Interviewer: The target is a hemerythrin-like domain-containing protein from Pedobacter: MTTTIEDNALHTELQELYLITKQWSADLKFISDETDILKKLTHQPLEPEIKEKHAVLFNTLEQQHSKLKLQVVHLLKKLAPLTYEPIKEIKLSLIEEHQLLKREMEEIMLAFHATKNKLLTHIPGK

The starting nanobody, numbered sequentially rather than by an antibody scheme, is: QVQLQESGGGLVQPGGSLRLSCAASGTNFRYLVLGWYRQAPGKERELVASISSAGITNYAESVEGRFTISRDNVKNTLYLQMNSLKPEDTAMYYCRDFYEDSWGQGTQVTVSS

Predicted structure:
């Protein structure tokens, strides 16, 4: 195999995609851990309407998290071998998958922060 | 804050269909967590369906498979497609924004022969 500037650039790009995707795994763990803390802080007798609101917000966030965690794990499995194997090209479908997950990671981070802020308005002293 | 307006209710025969709409204004619709509630006479208001900003949906068991919640972030509109309607679905239907605790005024759905 001939080593070229293009080959080094491809490996550098793949390493960047891989490291970003690994960071997303850490971000999802952060969200999961913080959500568990939020559930404990907001677990107390509440009016039924407020209790239902909390359940909707937690359930939707947790379902979003679970879906995204599977997608991130799947992408990591695709990327890991490419970081140390000879490669000829980076498939467009892989780039598109990574870009889609980037948007979804941004969305869950926003949803997490909005949910956290809203839930904490009902807790004295926070 | 957010203002919500329901429409699309009416009288329909059992087995029929209706599509409810909820127009939202005064906020960034894309980031809202939204839902539909219903209240039959003499009963408490109940959650029918919810949809997150990412499109994650949840349904009450009584409507699962018959109702579909959806959103159009371009038109800032929440929808509830109701199929295979039953007399038990007769209620005032409300849309709700879970972040600001906003409610619409409601739209009546009546299912009778």
């Amino acid at each position: 195999m001939t080593t070229t500037i293009e080959d080094n650039a491809l490996h550098t790009e793949l390493q960047e995609l891989y490291l970003i995707t690994k960071q997303w795994s850490a971000d999802l763990k952060f969200i999961s851990d913080e959500t568990d803390i939020l559930k404990k802080l907001t677990h107390q007798p509440l009016e039924p309407e407020i209790k239902e609101k909390h359940a909707v917000l937690f359930n939707t966030l947790e379902q979003q998290h679970s879906k995204l965690k599977l997608q991130v794990v799947h992408l990591l499995k695709k990327l890991a071998p490419l970081t140390y194997e000879p490669i000829k090209e980076i498939k467009l479908s892989l780039i598109e998958e990574h870009q889609l997950l980037k948007r979804e990671m941004e969305e869950i981070m926003l949803a997490f922060h909005a949910t956290k802020n809203k839930l904490l308005t009902h807790i004295p002293g926070k | 804050q957010v203002q919500l307006q329901e429409s699309g209710g009416g009288l329909v025969q059992p087995g029929g269909s209706l599509r409810l709409s909820c127009a939202a204004s005064g906020t960034n619709f894309r980031y809202l967590v939204l839902g539909w509630y219903r209240q039959a006479p003499g009963k408490e208001r109940e959650l029918v369906a919810s949809i997150s900003s990412a499109g994650i949906t949840n349904y009450a068991e009584s409507v699962e498979g018959r109702f579909t919640i959806s959103r159009d972030n371009v038109k800032n509109t929440l929808y509830l497609q109701m199929n295979s309607l039953k007399p038990e679905d007769t209620a005032m239907y409300y849309c709700r924004d879970f972040y600001e605790d906003s409610w619409g005024q409601g739209t009546q759905v009546t299912v009778s022969s």

Designer: All structures here are computed, so every effect on binding is a prediction, not a measurement.

Interviewer: Would N58D, in the binder's CDR2, make a stronger or weaker candidate?

Designer: Asn58 has no assignable contacts, since the starting design lacks a reliable pose. The prediction is weaker. The aspartate version has no settled pose either, leaving the loss unexplained.

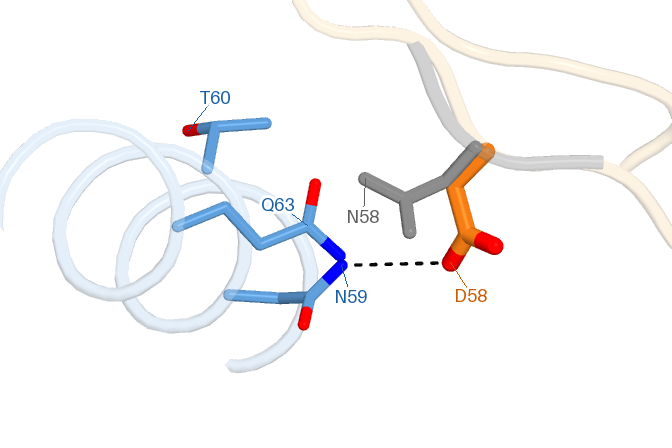
N58D near target Asn59, Thr60 and Gln63, with the old side chain gray, the new one orange and target residues blue. Each close-up shows one of several predicted models, with close polar atoms joined by dashes; a bond that most other predictions lack is treated as absent in the text.

Interviewer: Does N58R, putting a positive charge there, compromise binding?

Designer: Yes, it is predicted to. The placement remains uncertain, so I can't say why both charges fare worse. Asn58 stays.

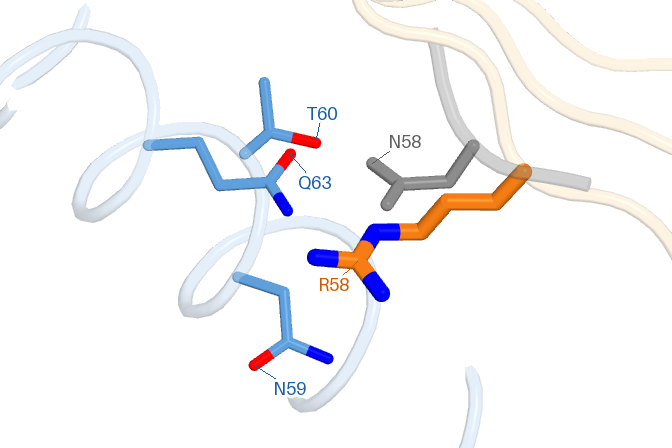
N58R near target Asn59, Thr60 and Gln63.

Interviewer: S52G removes a CDR2 side chain whose contacts are also unknown. Is binding tighter or looser?

Designer: Tighter, as modelled, and this becomes the working design. A credible pose appears, with Gly52 grazing target Thr60. Removing the side chain may let the loop settle against the helix.

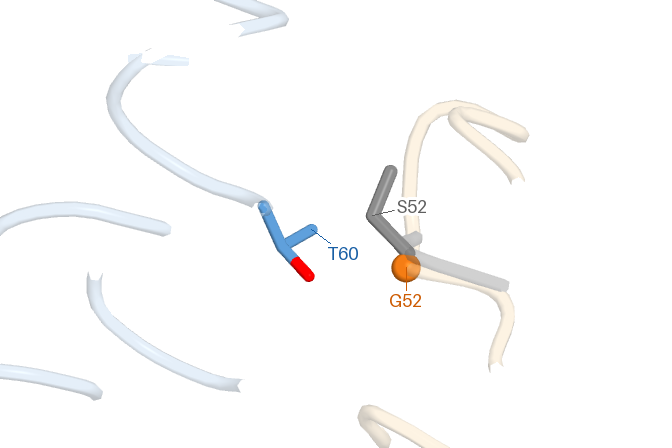
S52G beside target Thr60.

Interviewer: Binder Ala54, also in CDR2, rests against target Gln64. True or false: A54G would favor binding.

Designer: True, by prediction, so it carries forward. Gly54 only brushes target Gln64 and Lys67, and binder Arg96 loses its salt bridge to target Glu49. Those contacts don't explain the gain, though extra backbone freedom might.

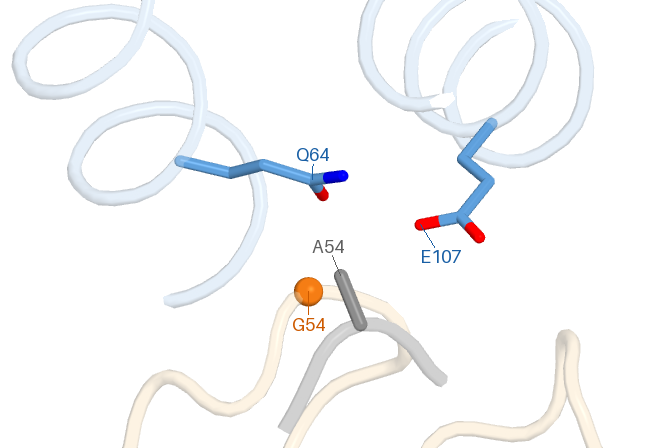
A54G near target Gln64 and Glu107.

Interviewer: Binder Ser50 skims target Val56, while Asp101 in CDR3 forms salt bridges with target Lys53 and Lys118. Is S50G/D101F stronger or weaker?

Designer: Far weaker, the prediction says, with no dependable pose. Replacing a carboxylate between two lysines with an aromatic ring is a plausible cause, but this pair can't separate the two substitutions.

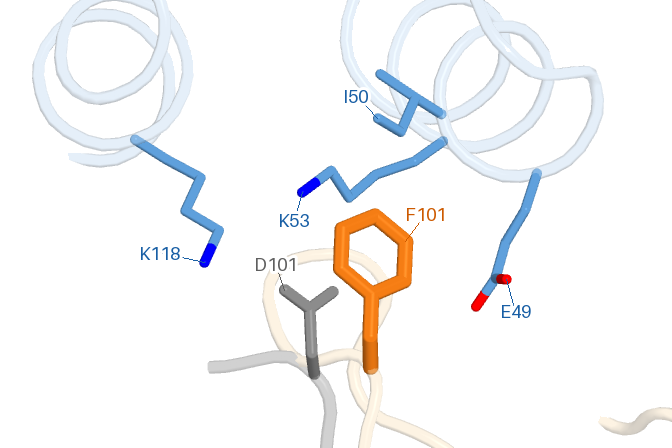
D101F overlaid on the earlier pose, near target Glu49, Ile50, Lys53 and Lys118.

Interviewer: Binder Ser53 lightly touches target Gln64, Glu107 and Ala111, and binder Phe98 packs against target Lys53, Val56 and Leu57. Does S53T/F98L compromise binding?

Designer: Yes, predicted binding drops. Thr53 hydrogen-bonds to target Gln64 and polar contacts appear elsewhere, but Leu98 no longer reaches target Lys53, and framework Tyr37 loses its hold on target Glu52. The lost contacts may outweigh the new ones, though either substitution could be responsible.

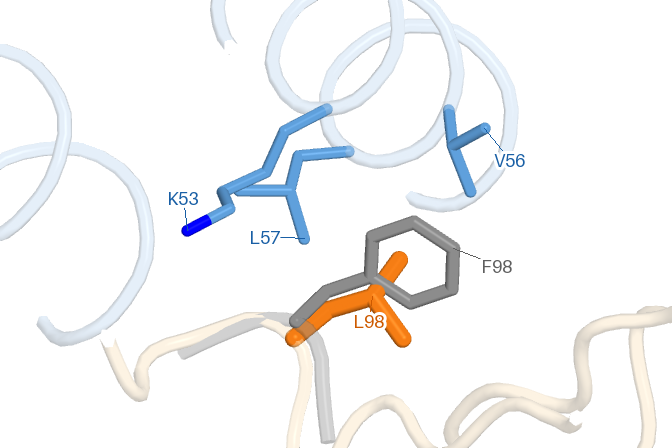
F98L beside target Lys53, Val56 and Leu57.

Interviewer: I56L/D101T changes a CDR2 isoleucine lying against target Gln63 and Gln64, plus that lysine-bridging aspartate. Tighter or looser?

Designer: Much looser, as computed. The pose becomes uncertain again. Losing the charge of binder Asp101 is a common thread, although the leucine could contribute.

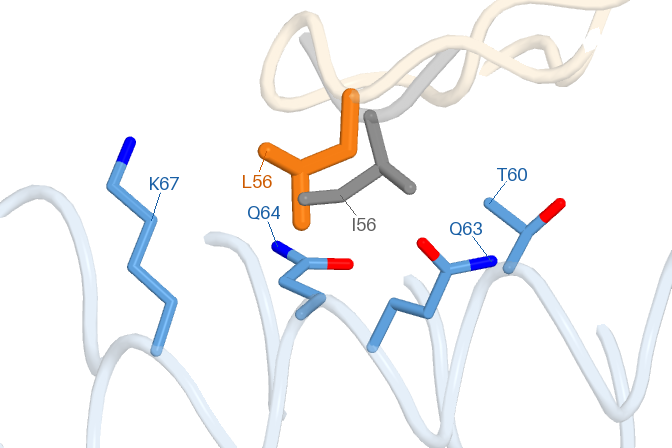
I56L overlaid on the earlier pose, near target Thr60, Gln63, Gln64 and Lys67.

Interviewer: Tyr99 in CDR3 packs against target Leu57, Ala114 and Thr115, hydrogen-bonds to that threonine, and has a backbone hydrogen bond with target Lys118. True or false: I56N/Y99L would favor binding.

Designer: False; predicted binding is about the same, so neither is adopted. Asn56 still lies against target Gln63. Leu99 keeps the backbone bond and packs against target Leu57, Ala114 and Lys118, suggesting an aliphatic side chain can serve this patch.

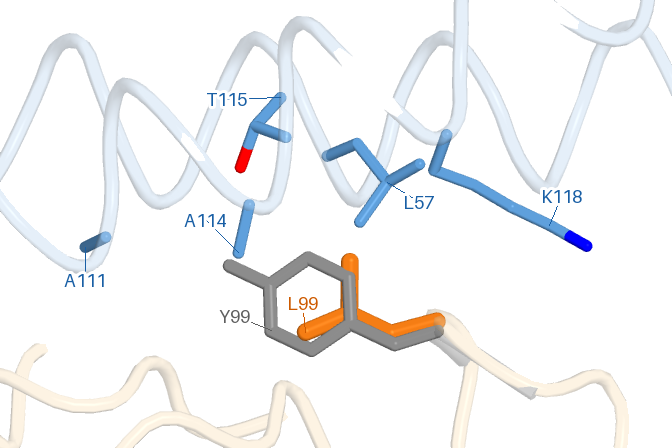
Y99L among target Leu57, Ala111, Ala114, Thr115 and Lys118.

Interviewer: Arg30 in CDR1 forms a salt bridge with target Glu107. Would R30N be stronger or weaker?

Designer: Neither; it is predicted to be equivalent, and Arg30 stays. Asn30 makes no lasting contact, so the bridge seems dispensable, perhaps because water competes for both charges.

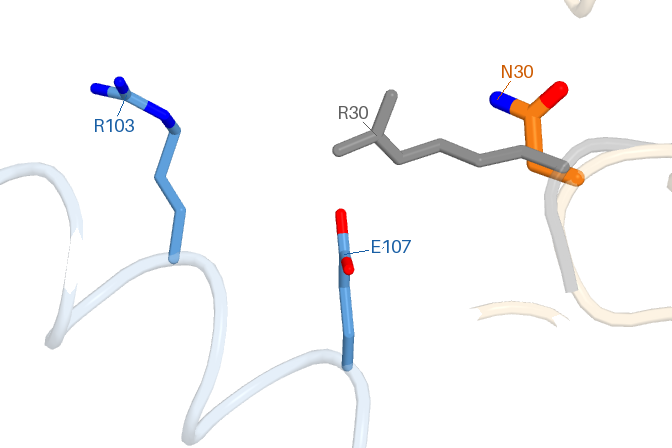
R30N near target Arg103 and Glu107.

Interviewer: Arg96 in CDR3 just grazes target Lys53. Does R96S compromise binding?

Designer: No, it is expected to match the working design, which stands. Ser96 has no steady partner. Binder Ser53 gains a hydrogen bond to target Gln64, while binder Tyr37 and Asn58 lose theirs to target Glu52 and Gln63. The arginine apparently adds little.

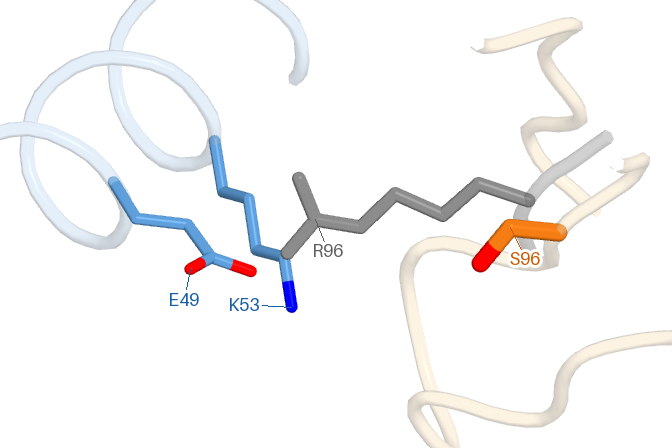
R96S near target Glu49 and Lys53.

Interviewer: G54N/Y99L replaces the glycine brushing target Gln64 and Lys67, and the tyrosine bonded to target Thr115. Tighter or looser?

Designer: Looser, in the prediction. Asn54 packs against target Gln64, and Leu99 against target Leu57 and Ala114. Since Y99L also appears in a neutral candidate, I suspect the asparagine, but the contacts offer no clear reason.

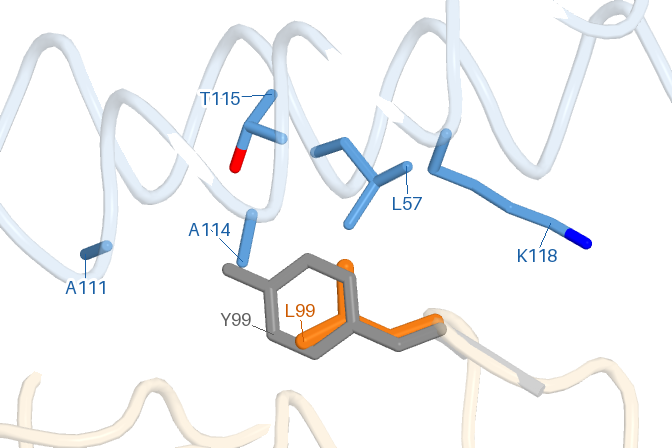
Y99L beside target Leu57, Ala114, Thr115 and Lys118.

Interviewer: True or false: D101T alone, replacing the partner of target Lys53 and Lys118, would favor binding.

Designer: False; it is predicted to disfavor binding heavily, and no reliable pose remains. This isolates binder Asp101 as important, probably because neutral threonine cannot balance those lysines. Its loss could also account for both earlier steep drops.

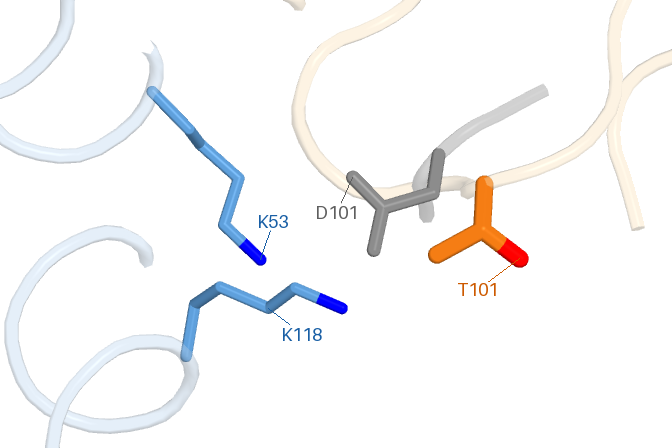
D101T overlaid on the earlier pose, near target Lys53 and Lys118.

Interviewer: Back at the arginine grazing target Lys53, would R96K be stronger or weaker?

Designer: Neither, as modelled, so it isn't kept. Lys96 puts a positive charge near target Lys53, but arginine is positive too, which may be why little changes.

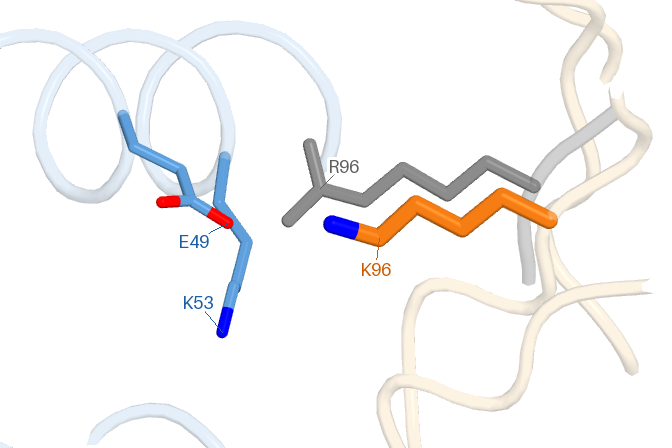
R96K near target Glu49 and Lys53.

Interviewer: R96Y/Y99L replaces that arginine and the tyrosine on target Leu57, Ala114 and Thr115. Does it compromise binding?

Designer: No, it's a predicted improvement, and both join the working design. Tyr96 packs against target Lys53 and hydrogen-bonds to it, while Leu99 rests on target Ala114. Binder Asp101 loses its bridge to that lysine, and binder Tyr37 its packing against target Glu52. A neutral residue that engages the lysine may help, though tyrosine's share isn't isolated.

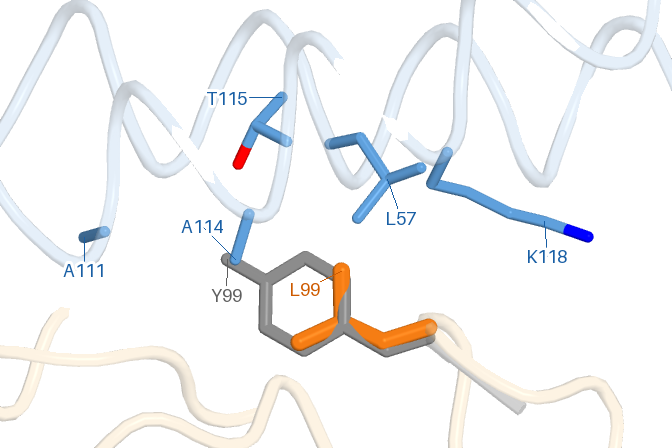
Y99L near target Leu57, Ala111, Ala114 and Lys118.

Interviewer: Binder Ile56 now lies across target Thr60, Gln63 and Gln64, with binder Leu99 on target Ala114. Does I56Q/L99V bind more tightly or more loosely?

Designer: More loosely, by prediction. Gln56 keeps both target glutamines but loses the threonine, and Val99 only skims target Lys118. Thinner nonpolar packing at either position could be the cost.

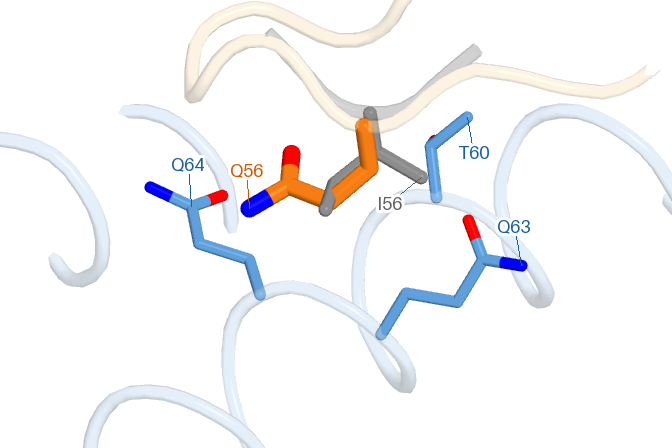
I56Q beside target Thr60, Gln63 and Gln64.

Interviewer: Binder Gly52 sits just within reach of target Thr60. True or false: G52D would favor binding.

Designer: False; it is expected to disfavor it. Asp52 presses on that threonine, while binder Ile56 loses its packing against target Thr60 and Gln64. Binder Leu99 gains packing, but binder Arg30 approaches the like-charged target Arg103. The added side chain seems to shift the fit.

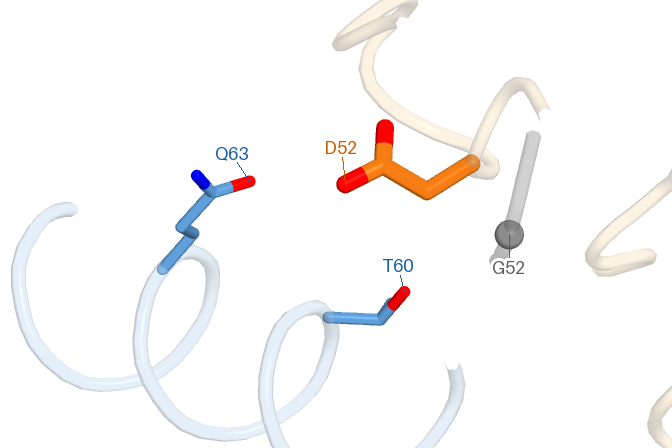
G52D near target Thr60 and Gln63.

Interviewer: Would G52L, a nonpolar replacement for the same glycine, be stronger or weaker?

Designer: Far weaker, as computed. Leu52 contacts target Thr60 and Gln64, and binder Asp101 regains its bridge to target Lys53, but binder Ile56 again loses the threonine. Serine, aspartate and leucine all trail glycine, which suggests a shortage of room.

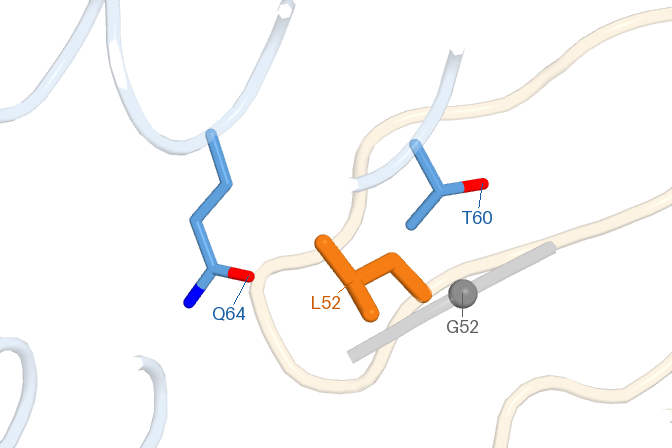
G52L near target Thr60 and Gln64.

Interviewer: Binder Gly54 brushes target Gln64 and Lys67, and binder Tyr96 packs and hydrogen-bonds with target Lys53. Does G54L/Y96P compromise binding?

Designer: No, predicted binding improves, and both carry forward. Leu54 makes a backbone hydrogen bond with target Gln64 and nestles among target Gln64, Leu68, Glu104, Glu107 and Ile108. Pro96 still packs against target Lys53. Binder Val33 and Tyr37 gain packing, while binder Leu47, Ile56 and Phe98 lose some. Leucine may reach a nonpolar patch that alanine is too short for and asparagine too polar for, repaying the loss of glycine's flexibility. Proline may stiffen CDR3, so the credit belongs to the pair.

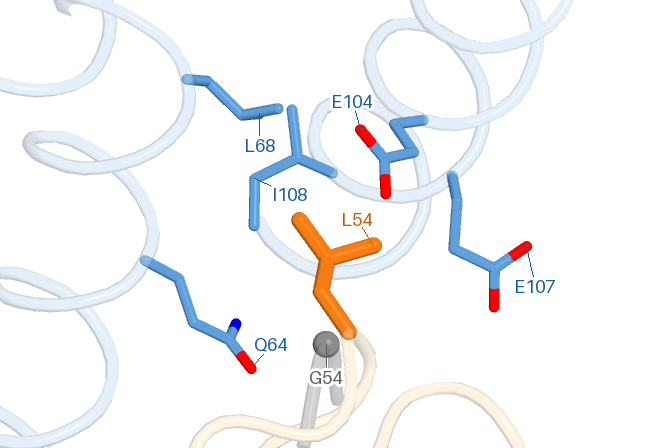
G54L among target Gln64, Leu68, Glu104, Glu107 and Ile108.

Interviewer: Binder Leu99 now touches target Leu57, Lys118 and Leu119. Is L99V tighter or looser?

Designer: Neither; it is predicted to bind about as well, so leucine stays. Val99 trades target Leu57 for target His122 and adds a backbone hydrogen bond with target His54, apparently an even exchange. That hints at I56Q as the cause of the I56Q/L99V loss, although the surrounding design differs.

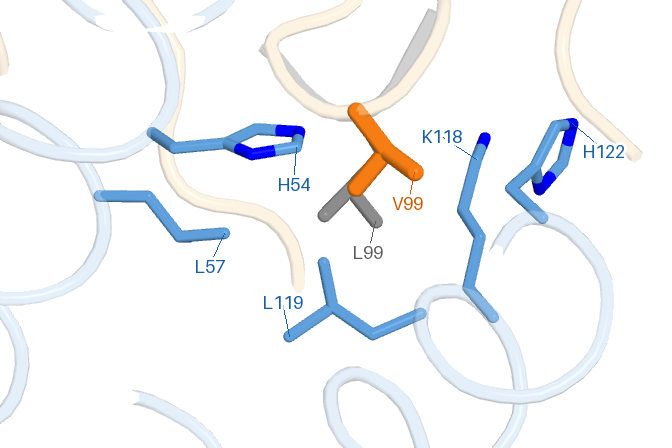
L99V among target His54, Leu57, Lys118, Leu119 and His122.

Interviewer: Which design comes out best overall?

Designer: The one carrying S52G/A54L/R96P/Y99L, which has a confidently modelled interface and far better predicted binding than the start: QVQLQESGGGLVQPGGSLRLSCAASGTNFRYLVLGWYRQAPGKERELVASIGSLGITNYAESVEGRFTISRDNVKNTLYLQMNSLKPEDTAMYYCPDFLEDSWGQGTQVTVSS

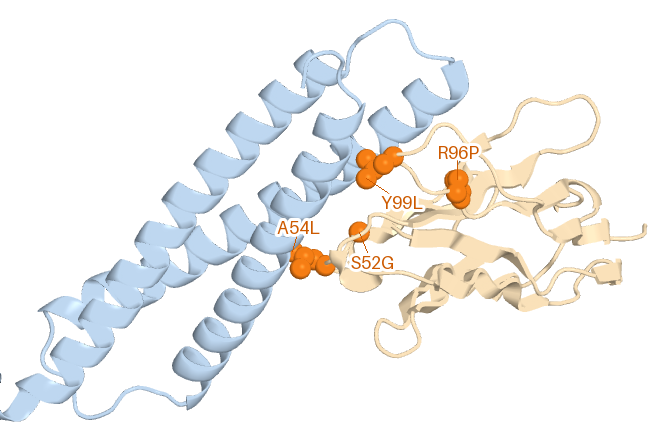
The final complex, with the target pale blue, the binder pale orange and side chains that differ from the start as orange spheres.

Interviewer: What does this target want from a binder?

Designer: The predictions favor a close-fitting CDR2: glycine at 52 beside target Thr60, leucine at 54 reaching target Leu68 and Ile108, and isoleucine at 56 across target Gln63 and Gln64. Binder Asn58 adds a hydrogen bond to target Gln63.

In CDR3, they favor nonpolar packing alongside acidic residues. Binder Pro96 and Phe98 pack around target Lys53, joined by framework Tyr37 and Trp103, while position 99 accepts leucine or valine. Binder Asp97 and Glu100 form salt bridges with target Lys118. Binder Asp101 is worth keeping, since every candidate replacing it falls sharply, although in the final model it packs against target Ile50 instead of bridging the lysines. The gains involving binder Leu54, Pro96 and Leu99 come from paired substitutions, so their individual shares are uncertain.

The predictions tolerate losing the binder's arginine at 30 or 96. They argue against a side chain at 52, against removing the acid at 101 and, at least in the starting design, against either charge at 58.